Biochemist: The target is 4-carboxymuconolactone decarboxylase from Pseudomonadota: MSDKVNPVDQAIADALRVYDVVPQFSRLRQDVLMGDVWQQPELSPRVRSMVTCTVLAVLGKIEDLGAHLRKAEENGVTVEELRGMIVQIAFYAGWPTGLGFARAALPFLEKDAAQN

The starting binder is a nanobody, numbered sequentially rather than by an antibody scheme: QVQLQESGGGLVQPGGSLRLSCAASGSISSLSSLGWYRQAPGKQRELVAAIWSNGRTNYADSVKGRFTISRDNAKNTVYLQMNSLKPEDTAVYYCTADDIKRFDLYWGQGTQVTVSS

Predicted starting complex, target first:
């Protein structure tokens, strides 16, 4: 059981290899995506995380969504906001999409419910 | 979490040199690059230099030929050798680490570099 590689960890390891061998891609990620887009003041990091998670859910990028949900929590997105996002996404992008977002968010939703 | 420990800033005359250091520690296995940004008063932060684990580098045009970034992979430490310093290099210099697992660019506390006669 514990010796099986986590799909998210494998995707990260593969991404590191990609960034090593595709120089422009890694430079633009650092200089523009991380160093410029995420630094602009028009949207707080919290709001940017909500937008990013929504886009990833709609596009079906579940591994990336899981990582961005952790970033969203660190940026201050609350579990109540995640619950609202699930419902909003389901009605604008379809029920299966909202359910996909909800499944990715389960670790956060269930941790909160157990404490309350 | 990633901890970044900067050192090496200070006051220097035009034409002088400084060497900045930054050690990265903690959960460092998902870092793509280490590097330096700077922010002068009233300006946005700008990239100065970055270095990837395979030794590739990227420099801002304004510092090419004058600054050299290097890293010690065993210590996860990045260095910025700044030569031929100019008054316009005056800024707070921030060590940065790009963590692809957390989709975050971590920032050090910053070290002041002042180039003045």
């Amino acid at each position: 059981m514990s010796d099986k590689v986590n799909p998210v960890d494998q995707a990260i390891a593969d991404a590191l290899r990609v960034y090593d061998v595709v120089p422009q891609f890694s430079r633009l990620r650092q200089d523009v995506l991380m160093g410029d887009v995420w630094q602009q003041p028009e949207l707080s990091p919290r709001v940017r995380s909500m937008v990013t998670c929504t886009v990833l859910a709609v596009l079906g990028k579940i591994e990336d969504l899981g990582a961005h949900l952790r970033k969203a929590e660190e940026n201050g997105v609350t579990v109540e906001e995640l619950r609202g996002m699930i419902v909003q996404i389901a009605f604008y992008a379809g029920w299966p999409t909202g359910l996909g977002f909800a499944r990715a968010a389960l670790p956060f939703l269930e941790k909160d419910a157990a404490q309350n | 979490q990633v901890q970044l420990q900067e050192s090496g800033g200070g006051l220097v005359q035009p034409g002088g040199s400084l060497r900045l250091s930054c050690a990265a520690s903690g959960s460092i296995s998902s870092l793509s690059s280490l590097g330096w940004y700077r922010q002068a008063p009233g300006k946005q932060r700008e990239l100065v230099a970055a270095i990837w684990s395979n030794g590739r580098t990227n420099y801002a045009d304004s510092v090419k030929g004058r600054f050299t970034i290097s890293r010690d992979n065993a210590k996860n430490t990045v260095y910025l050798q700044m030569n031929s310093l100019k008054p316009e290099d005056t800024a707070v210099y921030y060590c940065t680490a790009d963590d692809i697992k957390r989709f975050d660019l971590y920032w050090g506390q910053g070290t002041q570099v002042t180039v003045s006669s």

How does it sit?

Structural biologist: It lies against the target's helices. Its CDR2 loop covers target residues from Tyr19 to Arg27, while CDR1 and the framework meet the target's Gln30 and Asp31. CDR3 combines hydrophobic contacts with salt bridges to the target's Asp9, Arg29, Lys71 and Glu74. These structures, and every change in binding we discuss, come from computer prediction rather than laboratory measurement.

Biochemist: The first step changes the binder's serine 33 to aspartate, phenylalanine 103 to leucine and leucine 105 to phenylalanine. What do the originals touch?

Structural biologist: Ser33 in CDR1 hydrogen-bonds to the target's Gln30. In CDR3, Phe103 rests against target Ala67, His68 and Lys71, and Leu105 against target Met34. The trio is predicted to impair binding. No reliable placement emerges, and the blame cannot be divided among the edits.

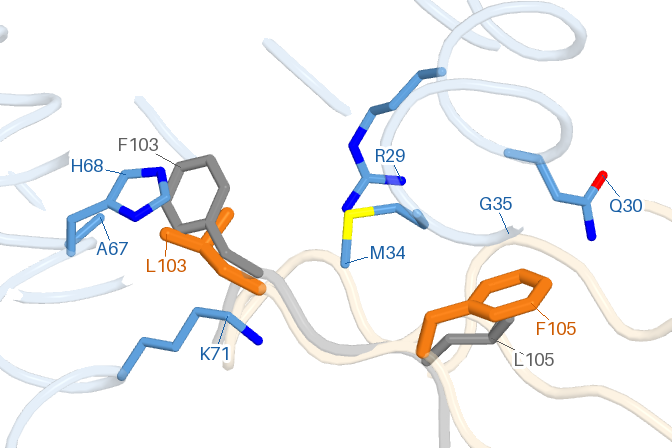
Phenylalanine 103 to leucine and leucine 105 to phenylalanine near target Met34, His68 and Lys71, with old side chains gray, new ones orange and target residues blue. These views use one predicted model apiece and draw its polar contacts as dashes; the discussion ignores those that don't recur across predictions.

Biochemist: Back on the starting design, what about tryptophan 52 to arginine?

Structural biologist: This CDR2 ring lies against the target's Ser26 and Arg27. The calculation disfavors the edit, leaving the binder's position uncertain. In these surroundings, arginine may not make up for the lost aromatic surface.

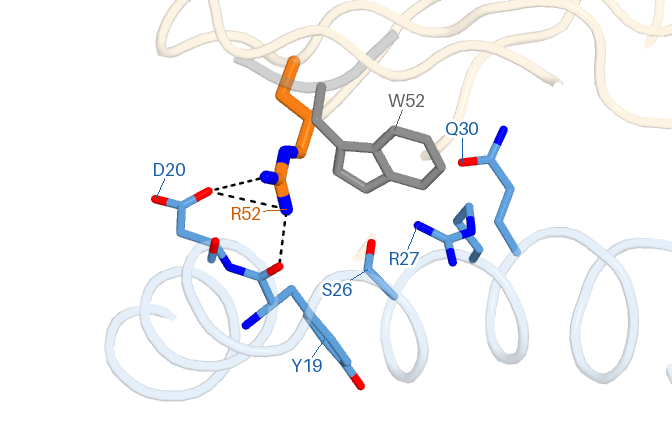
Tryptophan 52 to arginine beside target Ser26, Arg27 and Gln30.

Biochemist: And isoleucine 100 to tyrosine, in CDR3?

Structural biologist: Ile100 nestles among the target's Ile12, Ala15, Leu16, Tyr19 and Arg29. Tyrosine is predicted to impair binding. There is no dependable structure to inspect, but a long ring with a hydroxyl may not fit this largely hydrophobic patch.

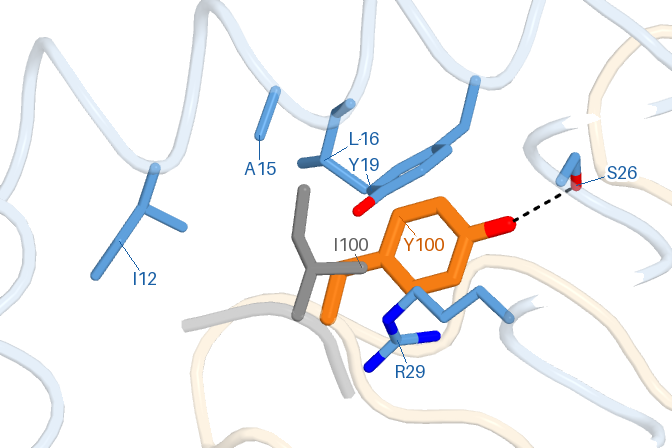
Isoleucine 100 to tyrosine among target Ile12, Leu16, Tyr19 and Arg29.

Biochemist: What if it shrinks instead, isoleucine 100 to valine?

Structural biologist: Against that same patch, predicted binding is essentially unchanged. Valine keeps target Leu16, Tyr19 and Arg29 but lets go of Ile12 and Ala15, while binder Arg102 gains a backbone hydrogen bond to target Lys71. A branched hydrophobic side chain seems sufficient. With no gain, isoleucine stays.

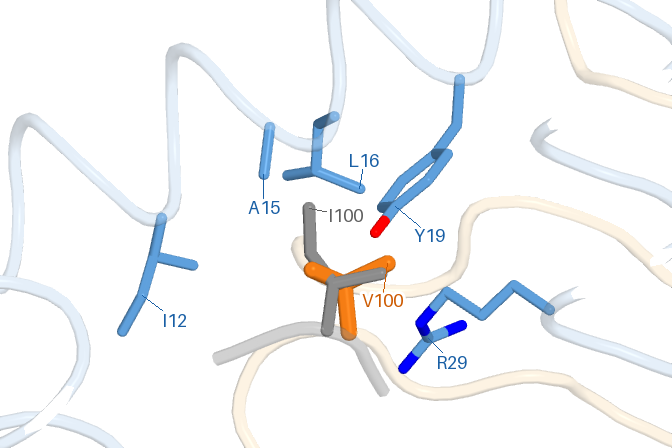
Isoleucine 100 to valine among target Ile12, Ala15, Leu16 and Tyr19.

Biochemist: How does aspartate 98 to tryptophan fare?

Structural biologist: Asp98, in CDR3, forms a salt bridge with the target's Arg29. This edit is disfavored by the calculation, with no convincing arrangement of the complex. Losing the charge pair is a plausible cause, though bulk could also matter.

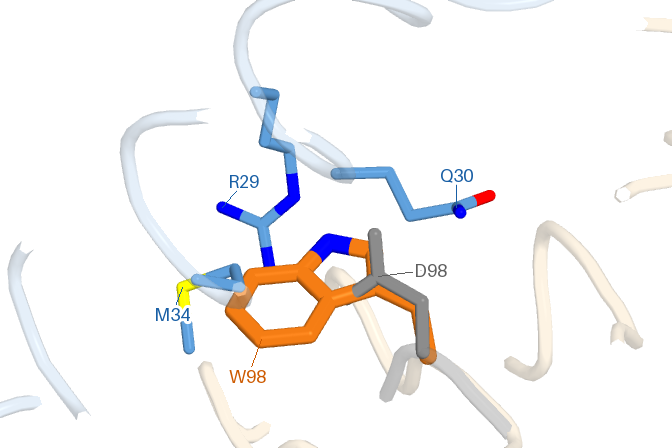
Aspartate 98 to tryptophan, laid onto the earlier design's pose, near target Arg29, Gln30 and Met34.

Biochemist: Then arginine 102 to valine, further along that loop?

Structural biologist: Arg102 pairs with the target's Glu74. Replacing it is predicted to impair binding. The resulting geometry is unreliable, but valine has neither the reach nor the charge to maintain that salt bridge.

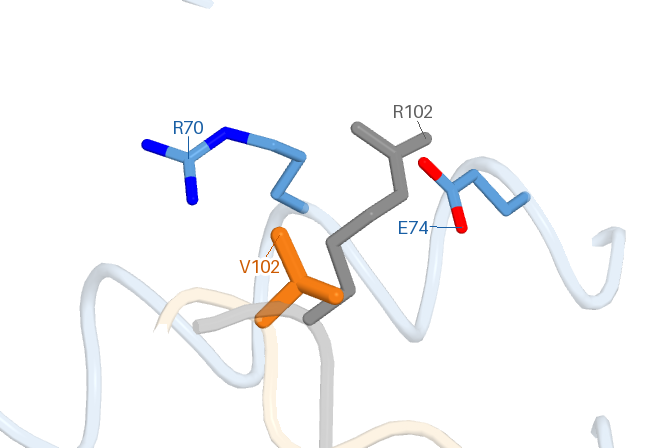
Arginine 102 to valine near target Arg70 and Glu74.

Biochemist: What about aspartate 98 to leucine?

Structural biologist: That again replaces the partner of target Arg29, and the calculation disfavors it, without settling on a placement. Leucine is much nearer aspartate's size than tryptophan is, so the missing negative charge looks like the shared problem.

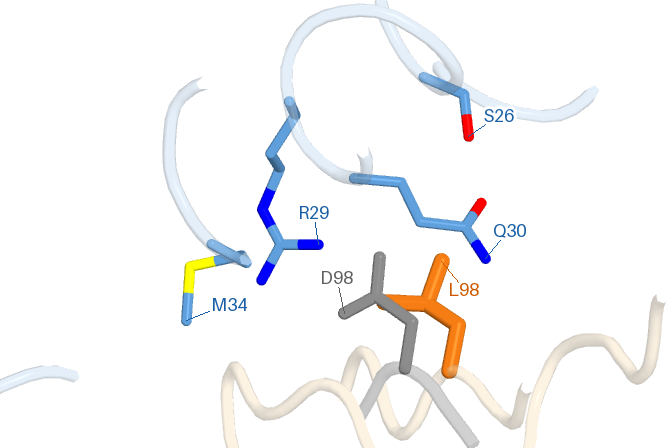
Aspartate 98 to leucine near target Arg29, Gln30 and Met34.

Biochemist: Next is serine 53 to arginine, in CDR2.

Structural biologist: Ser53 only grazes the target's Asp20. Arginine is predicted to improve binding, making this the best design so far. It forms a salt bridge with Asp20 and leans against target Leu16, although binder Ile100 slips away from target Ile12 and Ala15. Its length and charge probably put a little-used position to work.

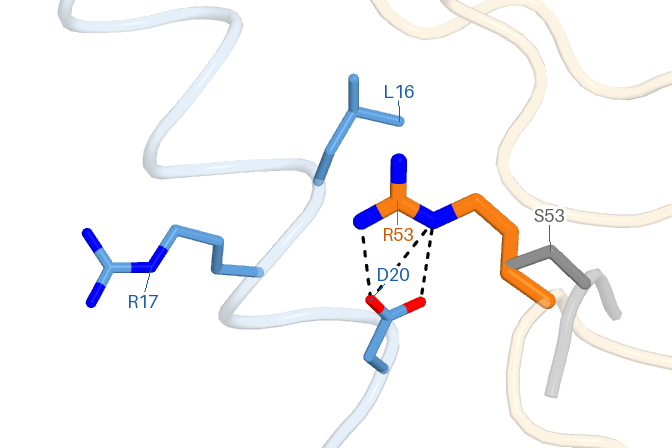
Serine 53 to arginine near target Leu16, Arg17 and Asp20.

Biochemist: With Arg53 carried forward, how does tryptophan 52 to arginine do?

Structural biologist: The ring still covers target Ser26 and Arg27, and its replacement is disfavored by the calculation. Arginine keeps both contacts and hydrogen-bonds to target Ser26 and Gln30. Binder Leu47 and Ile100 also regain contacts. These gains don't explain the result, and they show that more contacts need not mean better predicted binding.

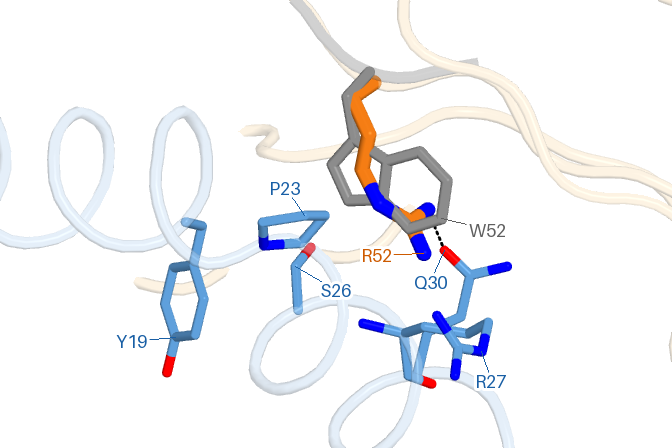
Tryptophan 52 to arginine near target Pro23, Ser26, Arg27 and Gln30.

Biochemist: And arginine 56 to alanine, in the same loop?

Structural biologist: Arg56 hydrogen-bonds to the backbone of target Asp20 and lies over target Pro23. Alanine is predicted to impair binding severely, and no trustworthy complex emerges. A methyl group is presumably too short for either contact.

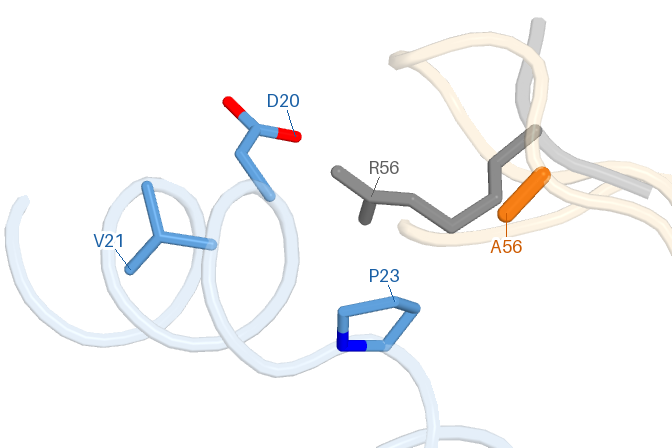
Arginine 56 to alanine near target Asp20, Val21 and Pro23.

Biochemist: What happens with arginine 53 to isoleucine?

Structural biologist: Arg53 holds the salt bridge to target Asp20 and the contact with Leu16. The calculation disfavors isoleucine, which only brushes those two residues. Binder Asn54 and Ile100 pick up contacts, apparently without compensating. Like the original serine, isoleucine lacks the reach and charge that seem useful here.

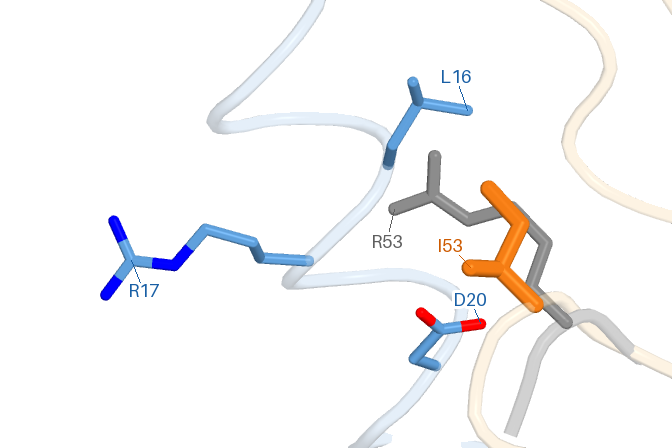
Arginine 53 to isoleucine near target Leu16 and Asp20.

Biochemist: This step combines serine 33 to alanine, arginine 56 to lysine and isoleucine 100 to glutamine.

Structural biologist: On the target, Ser33 bonds to Gln30, Arg56 meets Asp20 and Pro23, and Ile100 touches Leu16, Tyr19 and Arg29. The combination is strongly disfavored by the calculation, and its placement is unresolved. A polar glutamine in the hydrophobic patch could hurt, as could losing arginine's broad hydrogen-bonding tip, but neither is isolated.

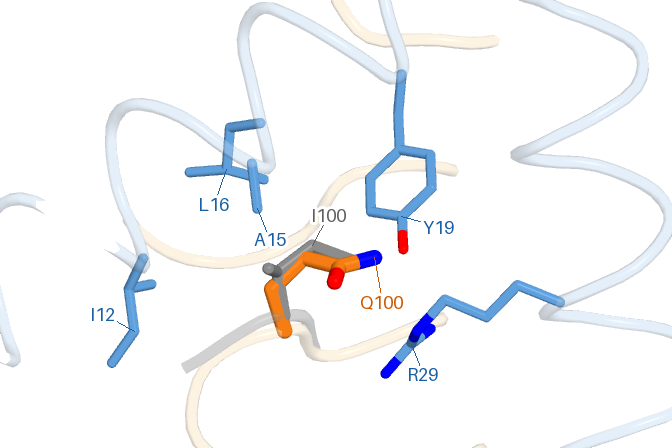
Isoleucine 100 to glutamine among target Leu16, Tyr19 and Arg29.

Biochemist: What about serine 33 to glycine, tryptophan 52 to arginine and leucine 105 to tyrosine together?

Structural biologist: The old residues contact target Gln30, Ser26 with Arg27, and Met34, respectively. This set is predicted to improve binding and becomes the best design so far. Gly33 hardly meets Gln30, but neighboring binder Leu34 now bonds to it through the backbone. Arg52 lies along target Arg27, Tyr105 spans target Met34 and Gly35, and binder Leu47 and Asn58 engage target Asp31. Since Arg52 alone was disfavored twice, either its companions outweigh it or they change its surroundings. No single edit can take the credit.

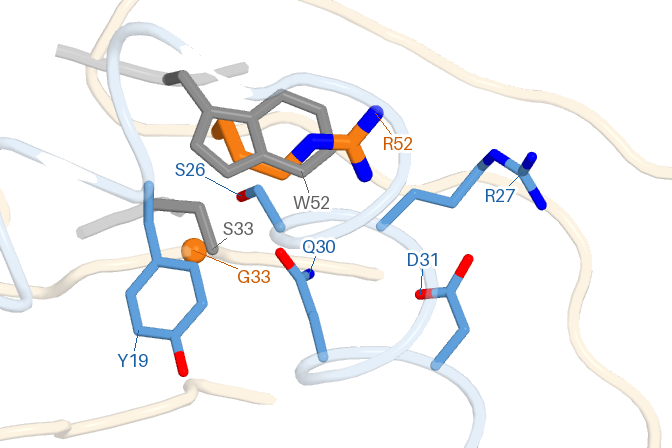
Tryptophan 52 to arginine and serine 33 to glycine near target Arg27, Gln30 and Asp31.

Biochemist: Keeping all three, what does tyrosine 105 to glutamate do?

Structural biologist: Tyr105 covers the target's Met34 and Gly35. Glutamate is predicted to impair binding sharply. It still touches Met34 and hydrogen-bonds to the Gly35 backbone, but the interface shifts. Binder Tyr37 and Phe103 gain contacts, while Leu34, Leu47 and Asn58 lose theirs with target Gln30 and Asp31. A charge probably suits this nonpolar spot poorly.

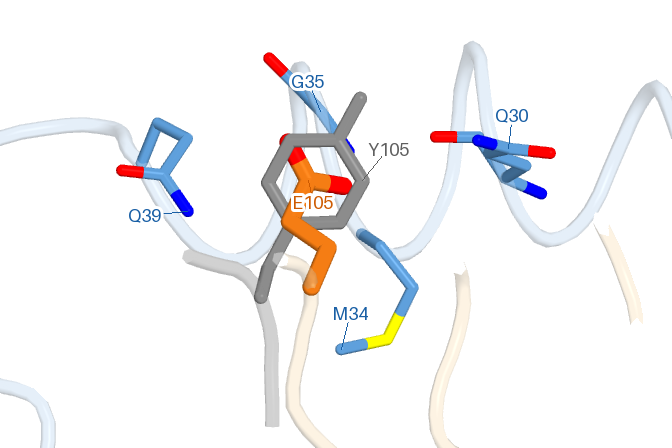
Tyrosine 105 to glutamate near target Met34, Gly35 and Gln39.

Biochemist: And serine 32 to leucine, in CDR1?

Structural biologist: Ser32 makes only glancing contact with target Leu16, Arg29 and Gln30. The calculation favors leucine, so this is now the best design so far. Leu32 settles against target Tyr19 and Arg29, probably filling space that serine left open. Binder Asp98 also reaches target Met34 and binder Lys101 pairs with target Asp9, while binder Phe103 loses its packing against target Lys71.

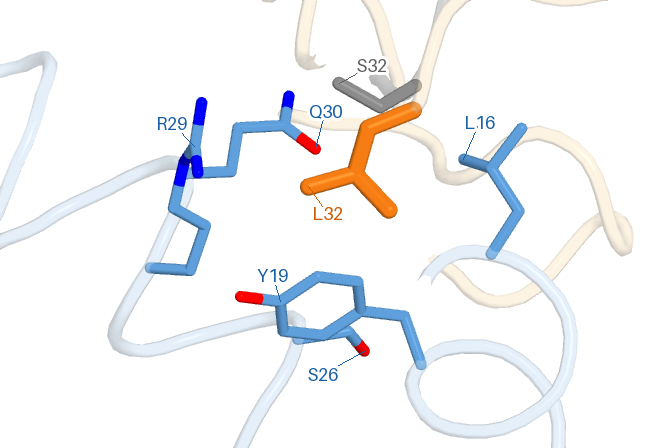
Serine 32 to leucine near target Leu16, Tyr19 and Arg29.

Biochemist: With Leu32 in place, how about leucine 34 to tyrosine?

Structural biologist: Leu34 makes that backbone hydrogen bond to target Gln30. Tyrosine is heavily disfavored by the calculation and yields no credible placement. It has the same backbone, so the contact alone doesn't explain this. Perhaps the larger ring disturbs how the loop sits.

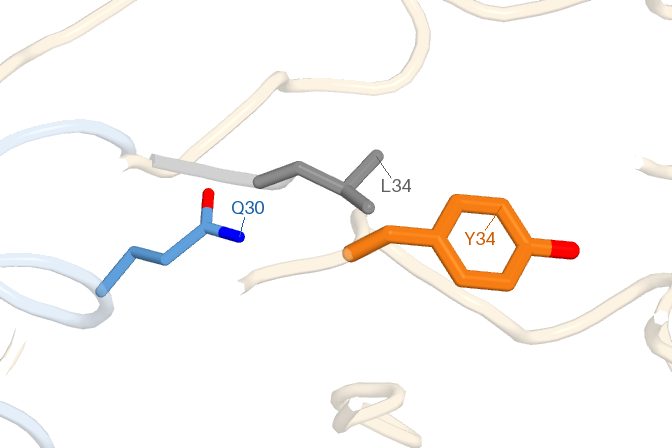
Leucine 34 to tyrosine near target Gln30.

Biochemist: Now take arginine 52 to glutamate, arginine 102 to glutamate and tyrosine 105 to histidine.

Structural biologist: By now Arg52 touches target Ser26 and Arg27, hydrogen-bonds to Gln30 and forms a salt bridge with Asp31. Arg102 pairs with target Glu74 and bonds to Arg70 through the backbone, and Tyr105 covers target Met34 and Gly35. Together, the edits are predicted to impair binding greatly. Glu52 has just a hydrogen bond to target Ser26, Glu102 faces the like charge of target Glu74, and His105 retains only target Met34. Binder Arg56 and Asn58 gain hydrogen bonds, while Leu32, Leu34 and Leu47 lose contacts. Reversing two charges opposite acidic partners is a likely cause, though the effects cannot be separated.

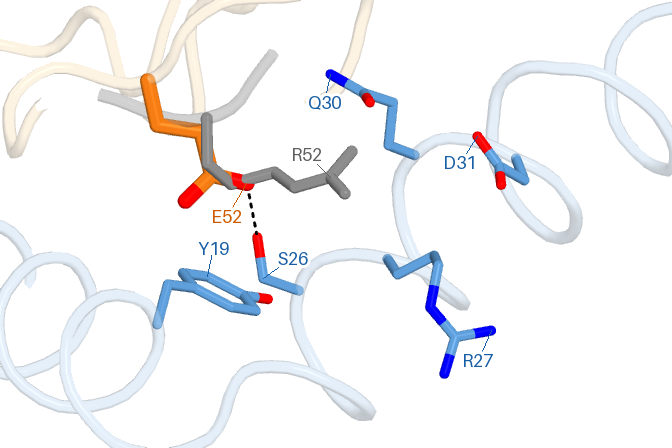
Arginine 52 to glutamate near target Ser26, Arg27, Gln30 and Asp31.

Biochemist: Which design comes out best overall?

Structural biologist: The one carrying serine 32 to leucine, serine 33 to glycine, tryptophan 52 to arginine, serine 53 to arginine and leucine 105 to tyrosine. It is predicted to improve binding greatly over the start, with moderate confidence in the modelled interface.

Its sequence is: QVQLQESGGGLVQPGGSLRLSCAASGSISSLLGLGWYRQAPGKQRELVAAIRRNGRTNYADSVKGRFTISRDNAKNTVYLQMNSLKPEDTAVYYCTADDIKRFDYYWGQGTQVTVSS

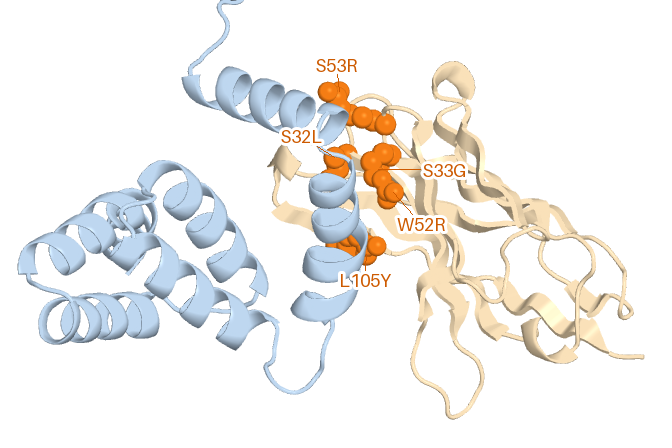
The whole final complex, with the target pale blue, the binder pale orange and side chains that differ from the start as orange spheres.

Biochemist: So what does this target want from a binder?

Structural biologist: The predictions favor a hydrophobic center bordered by matched charges. Around target Leu16, Tyr19 and Arg29, they favor branched nonpolar side chains: leucine at binder position 32 and isoleucine or valine at 100. They favor aspartate at binder position 98 for target Arg29, and arginines at 53 for target Asp20, at 56 for target Pro23 and at 102 for target Glu74. Binder Tyr105 suits target Met34 and Gly35, but it entered together with Gly33 and Arg52, so those three are best treated as a set.

The predictions argue against removing those charge pairs, cutting back binder Arg56, putting tyrosine at binder position 34 or 100, or placing glutamate at 105. Both single edits they favor replace a serine that scarcely reaches the target with a longer side chain matched to the surface opposite.